# A nanobody against an acidic site with an aromatic patch

A surface that mixes exposed phenylalanines with aspartates and glutamates poses two chemical problems at once. The rings favor a nonpolar cover, while the carboxylates are costly to take out of water unless they receive hydrogen bonds or a countercharge. A nanobody (VHH) faced such a site on a nucleotidyltransferase domain-containing protein from Chloroflexota. Every structure and binding effect described here was computed rather than measured.

Target sequence: MLRKLIRRMAQALKPEKIILFGSYASGEPTPDSDIDLLVVMETSAPPAERYLTVSRLLRPRPFPVDIIVKTPEEIHQALSQGDFFIRELFDEGLTLYEQER

Starting nanobody: QVQLVESGGGLVQAGGSLRLSCAASERSRRIIAMGWFRQAPGKEREFVAAISRSGRSTDYADSVKGRFTISRDNNKNTISLQMNSLKPEDTAVYYCAARTPDSVGPPREGYPHWGQGTQVTVSS

A model of the two together, with the target as the first chain:
């Protein structure tokens, strides 16, 4: 189920990375937990509009999933500035897809 | 859509303690961090403390380190700020604030959602 979604997202979005984070990555999900994914990709869309593009790939939605989209530059800046949300995500996350260089 | 409600403000003597609370609305499912800011009369609003949704990461302004402790309770939609060893300089309106995944900007500045504030007054 998740593997198919990741493959579909990788093909459609051409992301640099897709990272699983949150309770499913730490191994402590609850029955009400969503699967949390970070998609790292180039985009010119404002943050508020990025979800709309990805949401089309989630129809029909196979399971409760929550998507965050960030650019590589936004990730670099967040880490250099000590952003603890991004730091926790990378420390505890599991890379599910990574583009070859 | 994100609604934040502060409580716990009041009047206290220097050296005393107060505990602030902030509850986020039930519909605030996408909060990734919550924190506290304060604004004294005639001054700009300044960062005080923040905590990640997991509760594992905290950030404190230098002026409050060692005196204030931010925490999340079990439901993760409520945060508290324990304020000890209060000084007259801590007098301000304290605002609860939240980040969501679409927030942008530096970690201490990217808080688009705010409560109405609660007054803390520390007398000499």
């Amino acid at each position: 189920m998740l593997r198919k979604l990741i493959r579909r997202m990788a093909q459609a979005l051409k992301p640099e990375k897709i990272i699983l984070f949150g309770s499913y990555a730490s191994g402590e999900p609850t029955p009400d937990s969503d699967i949390d994914l970070l998609v790292v990709m180039e985009t010119s869309a404002p943050p508020a509009e990025r979800y709309l593009t990805v949401s089309r790939l989630l129809r029909p939605r196979p399971f409760p999933v929550d998507i965050i989209v960030k650019t590589p530059e936004e990730i670099h800046q967040a880490l250099s500035q000590g952003d603890f949300f991004i730091r926790e995500l990378f420390d505890e996350g599991l890379t599910l897809y990574e583009q070859e260089r | 859509q994100v609604q934040l409600v502060e409580s716990g403000g009041g009047l206290v003597q220097a050296g005393g303690s107060l505990r602030l609370s902030c509850a986020a609305s039930e519909r605030s499912r996408r909060i990734i961090a919550m924190g506290w800011f304060r604004q004294a009369p005639g001054k700009e609003r300044e960062f005080v403390a923040a905590i990640s949704r997991s509760g594992r990461s905290t950030d404190y302004a230098d002026s409050v380190k060692g005196r204030f402790t931010i925490s999340r309770d079990n439901n993760k939609n409520t945060i508290s700020l324990q304020m000890n060893s209060l000084k007259p300089e801590d007098t301000a309106v304290y605002y609860c604030a939240a980040r969501t995944p679409d927030s942008v900007g530096p970690p201490r500045e990217g808080y688009p959602h705010w409560g109405q504030g609660t007054q803390v007054t520390v007398s000499s």

Residues are numbered sequentially along each chain, not by an antibody scheme. At the start, binder residues A33, A50, S52, S57 and D59 surrounded target F84, and binder I32 lay against target F85. The binder's three serines at 52, 54 and 57 hydrogen-bonded to target E88, while its R30, R56 and R99 formed salt bridges with target D66, E92 and D83, respectively. Each step mutated the template, meaning the best design so far, and was compared with it.

## The nonpolar contacts at target F84, F85 and I68

Step 1. In this binder, I32→V + P106→R was predicted to boost binding, and the variant became the template. In CDR1, valine rested on target F85 as isoleucine had, and in CDR3, arginine only grazed target Q81, like the proline before it. These contacts did not explain the gain.

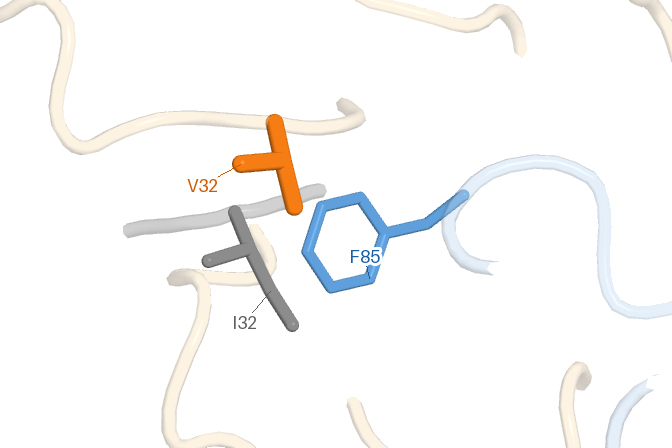
Binder I32→V beside target F85, with the old side chain gray, the new one orange and the target blue. Dashes in these pictures mark polar contacts in a single prediction; a bond that most other predictions lack is treated as absent in the text.

Step 2. Variant V32→L + S52→Y behaved in the model as a severely compromised binder and was dropped. Binder V32 had touched target F85, and S52 in CDR2 had fitted against target F84 while bonding to E88. The variant could not be placed reliably, so crowding by the larger side chains was only a plausible inference.

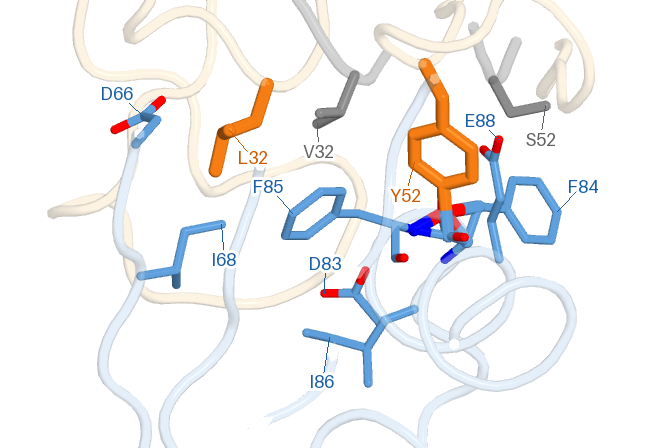
Binder S52→Y and V32→L near target F84, F85 and E88.

Step 3. The P101→T + D102→F variant was predicted to bind the target far worse, leaving the template unchanged. In CDR3, P101 had leaned on target I68, while D102 had no lasting partner. No dependable complex emerged. Losing a rigid proline or trading a charge for a large ring may have disturbed the loop.

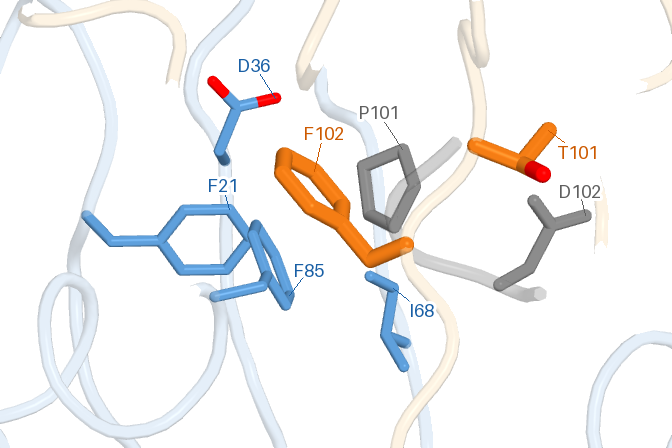
Binder D102→F and P101→T with target F21, D36, I68 and F85.

## The target's carboxylates

Step 4. In this binder, R30→A + T58→R left predicted binding about the same and was not kept. Alanine gave up the CDR1 salt bridge to target D66, and binder position 58 still only brushed target F84. Other contacts shifted both ways: binder A33 left F84, for example, while V104 and G105 engaged target D83, perhaps offsetting the losses.

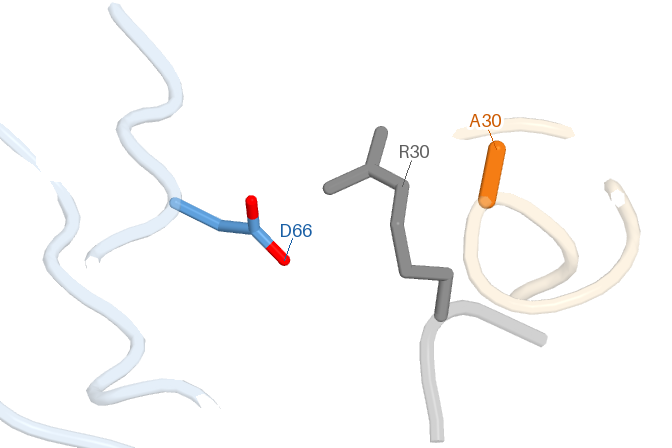
Binder R30→A beside target D66.

Step 5. Variant R56→K + R99→T was modelled as a much weaker binder and was discarded. Lysine preserved the CDR2 salt bridge to target E92. Threonine in CDR3, however, lost both arginine's bridge to target D83 and its packing against F85. Arginine suits such a spot because it carries a charge on a long hydrocarbon stem, making its loss the likelier cause.

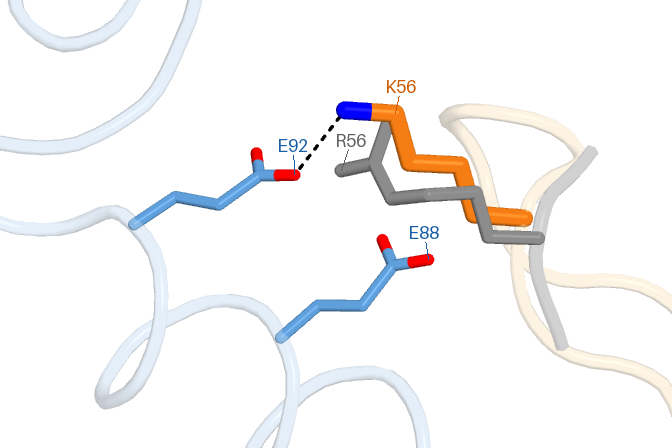
Binder R56→K near target E88 and E92.

Step 6. The S54→V + R99→N variant was predicted to bind far worse and was set aside. It had no reliable bound structure to inspect. Chemically, valine could not replace binder S54's hydroxyl at target E88, and the short, neutral asparagine could not form a salt bridge with target D83. Either loss could have mattered.

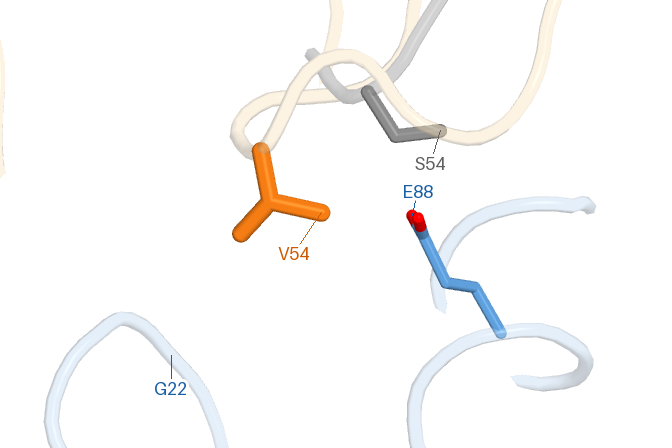
Binder S54→V near target G22 and E88.

## CDR2 around target F84 and E88

Step 7. In this binder, S52→T + P107→G improved computed binding, and both mutations entered the template. Threonine retained serine's contact with target F84 and its hydrogen bond to E88, and added packing against E88. Glycine gave up proline's contacts with target Q81 and D83. Meanwhile, binder R53 gained a salt bridge to target D36, and binder S57 moved its packing from F84 to E88. A snugger CDR2 may have helped, though neither mutation was tested alone.

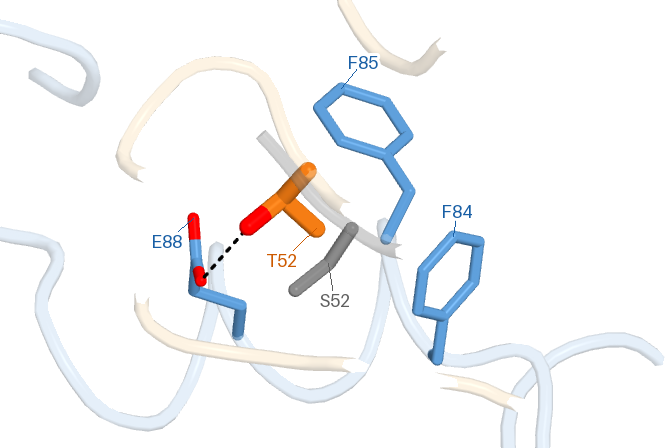
Binder S52→T with target F84, F85 and E88.

Step 8. Variant R53→N + S57→W behaved as a poorer binder in the prediction and was not adopted. Asparagine lost the bridge to target D36. Tryptophan spread over target R87, E88 and D91 and hydrogen-bonded to E92, but serine's hydrogen bonds to E88 disappeared. The broader contact apparently did not repay the lost polar pairings.

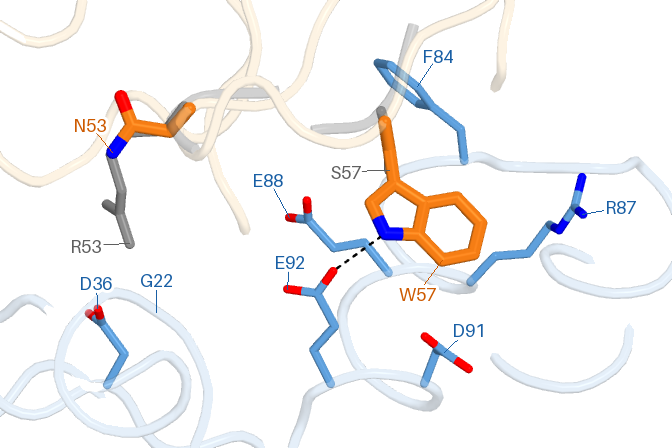
Binder S57→W and R53→N with target D36, R87, E88, D91 and E92.

Step 9. The A33→V + T52→R variant was expected to bind the target far worse, so the template stood. Both original binder residues had bordered target F84, with T52 also bonding to E88. The variant found no convincing placement. Although arginine complements glutamate in charge, the space beside the ring was probably too tight for this larger pair.

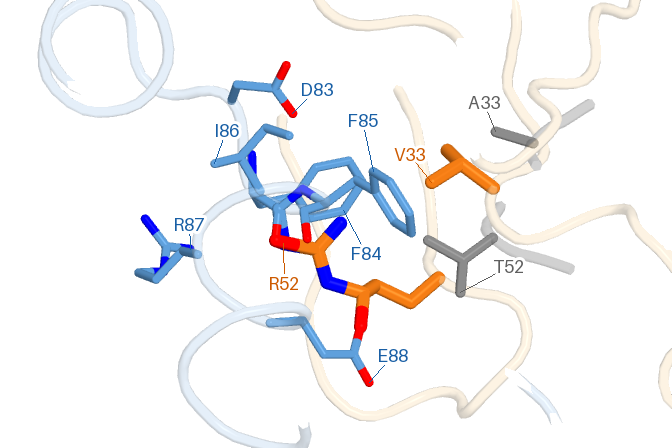
Binder T52→R and A33→V near target D83, F84, F85 and E88.

Step 10. In this binder, A50→M + T52→I sharply reduced predicted binding and was rejected. Again two binder residues touching target F84 grew, and again the bound arrangement was uncertain. Methionine may have overfilled alanine's space, and isoleucine had no hydroxyl to offer target E88.

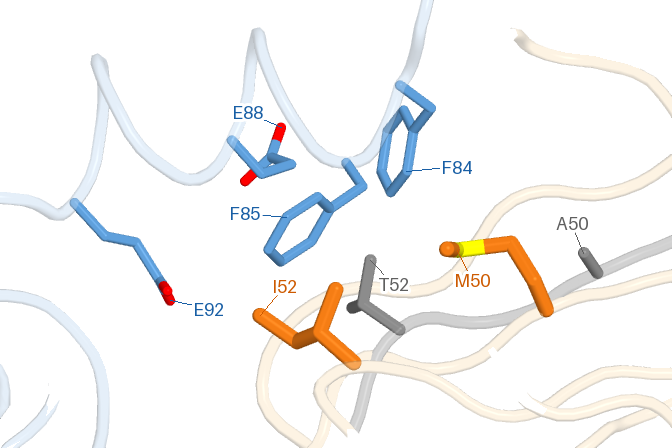
Binder T52→I and A50→M with target F84, F85, E88 and E92.

Step 11. Variant T52→V + R53→W was computed to be a greatly compromised binder and was not retained. Valine, nearly threonine's shape, nestled against target F84, F85 and E88 but made no hydrogen bond. Tryptophan lost arginine's bridge to target D36, and the bridge from binder R56 to target E92 also broke. This suggested that shape could not substitute for polar partners.

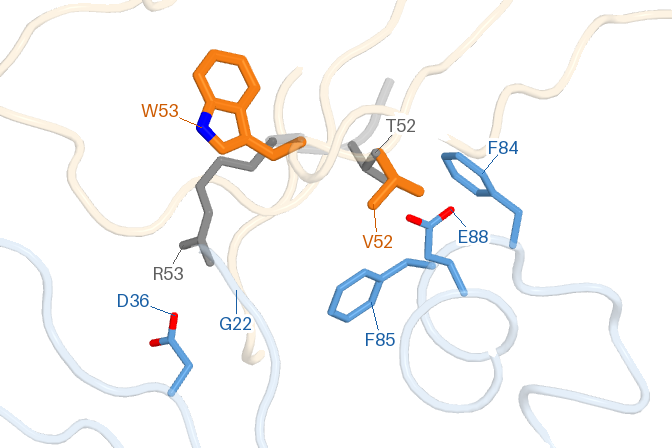
Binder T52→V and R53→W with target D36, F84, F85 and E88.

Step 12. The R29→K + A50→L variant bound far worse in the model, gave no trustworthy complex and was dropped. In CDR1, R29 had packed and paired with target D34, while binder A50 had touched target F84. Since lysine kept the charge, leucine's bulk was the stronger suspect, in line with the earlier methionine.

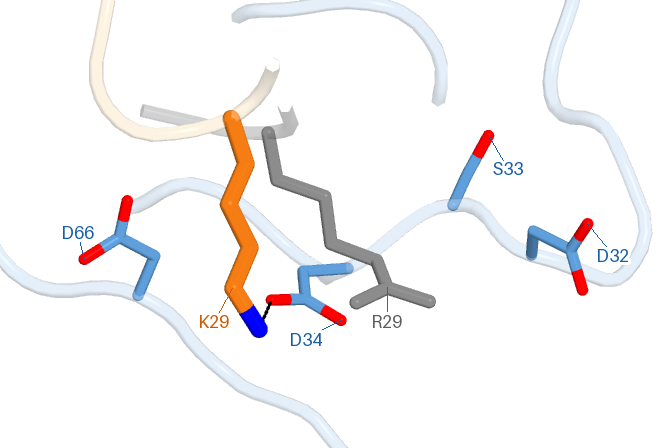
Binder R29→K near target D32, S33, D34 and D66.

## Loop contacts at target I68, K70 and E92

Step 13. In this binder, V32→I + P101→T did not appreciably alter predicted binding, and the template was retained. Isoleucine still met target F85 and threonine still met I68, although proline's backbone bond to target K70 and binder R99's packing against F85 were lost. This tolerance pointed toward D102→F as the trouble in step 3, though the backgrounds differed.

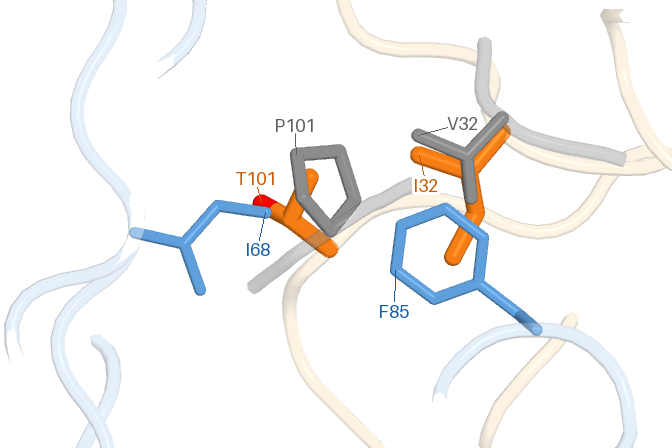
Binder P101→T and V32→I with target I68 and F85.

Step 14. Variant R56→H + S103→E was modelled as roughly equivalent to the template and was not carried forward. Histidine replaced the salt bridge to target E92 with a hydrogen bond and packing. Glutamate in CDR3 only skimmed target K70, where serine had made a backbone hydrogen bond, and binder R30 gained packing against target D66. E92 seemed to accept a polar partner other than arginine.

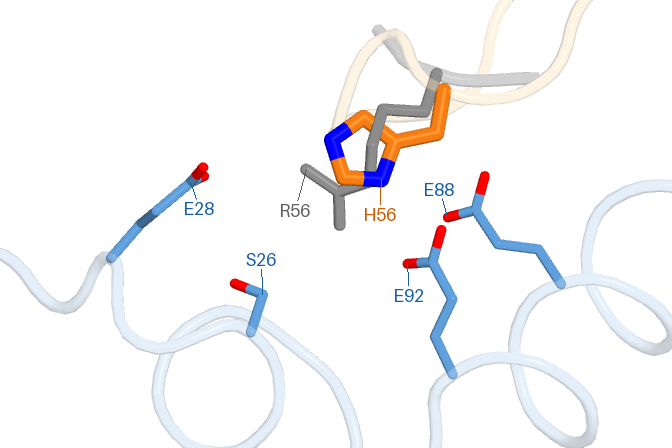
Binder R56→H near target S26, E28, E88 and E92.

Step 15. The R56→P + R106→K variant was predicted to bind the target worse and was discarded. Proline touched target E88 and E92 without a salt bridge, and lysine lay against target G82 and D83 where arginine had met Q81. Binder R29, R53 and S54 also lost their polar links to target D34, D36 and E88. Proline's constrained backbone may have reshaped CDR2, although lysine could have contributed to the decline.

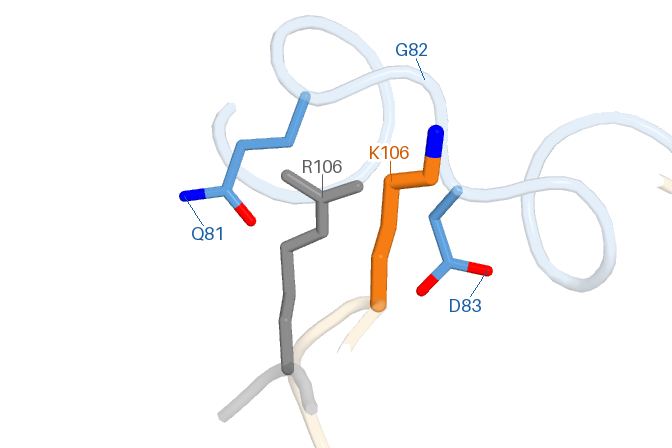
Binder R106→K with target Q81, G82 and D83.

## CDR3 and the contact at target D36

Step 16. In this binder, V104→G + P112→D boosted predicted binding, and the variant became the template. Before and after, binder position 104 scarcely reached target P47, and position 112 had no stable target contact. Elsewhere in CDR3, D102 settled against target A48 and G107 gained a backbone hydrogen bond to target D83, while P101 lost its bond to target K70. The benefit was probably indirect, through a change in loop shape.

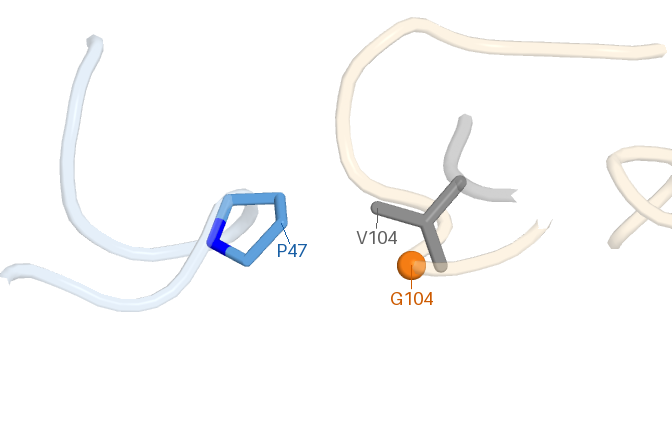
Binder V104→G beside target P47.

Step 17. Variant R53→K + Y111→R behaved in the model as a far weaker binder and was not kept. Despite its charge, lysine made only glancing contact with target D36, and arginine lost binder Y111's faint touch on target F84. Binder D102, R106 and G107 also lost contacts with target A48, Q77 and D83. Lysine's shorter reach, a loss of tyrosine's support for CDR3, or both could have been responsible.

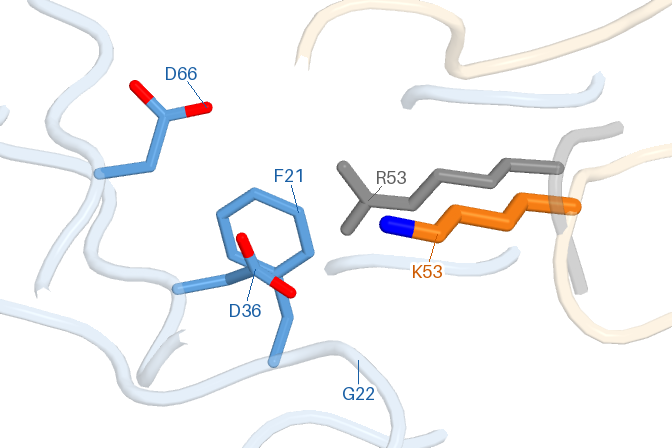
Binder R53→K with target F21, G22, D36 and D66.

## The whole interface

The best design was the template from step 16, which was predicted to bind far better than the start and had a confidently modelled interface. It carried I32→V + S52→T + V104→G + P106→R + P107→G + P112→D.

Final nanobody: QVQLVESGGGLVQAGGSLRLSCAASERSRRIVAMGWFRQAPGKEREFVAAITRSGRSTDYADSVKGRFTISRDNNKNTISLQMNSLKPEDTAVYYCAARTPDSGGRGREGYDHWGQGTQVTVSS

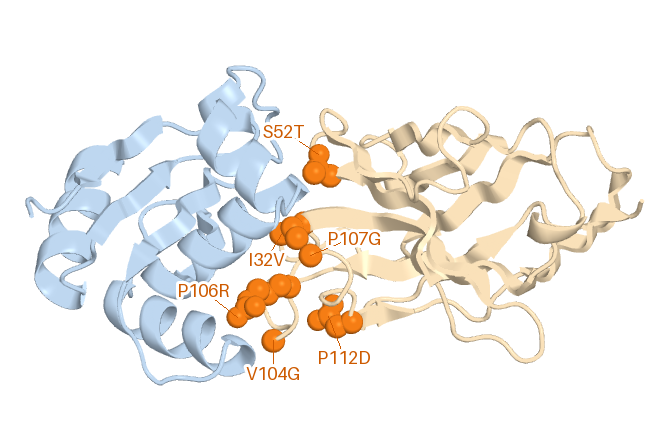
The final complex, with the target pale blue, the binder pale orange and side chains that differ from the start as orange spheres.

The predictions favored compact side chains over the target's aromatic patch: alanine at binder positions 33 and 50 beside F84, and valine or isoleucine at 32 against F85. Around target E88 they favored small hydroxyl-bearing residues, with threonine at binder position 52 and serines at 54 and 57.

For the other carboxylates, they favored arginine at binder position 53 for target D36 and at 99 for target D83 and nearby F85. Binder R29 and R30 paired with target D34 and D66, although R30 appeared replaceable, and binder position 56 accepted arginine or histidine opposite target E92. In CDR3, the preferred design combined glycines at 104 and 107 with R106 and D112, reaching target D83 through the backbone and Q77 through R106.

The changes to avoid, on these predictions, were added bulk beside target F84, loss of the hydroxyls around E88, replacement of binder R53 or R99, and possibly proline at 56, phenylalanine at 102 or arginine at 111. Because the mutations came in pairs, each preference for a single position remained an inference.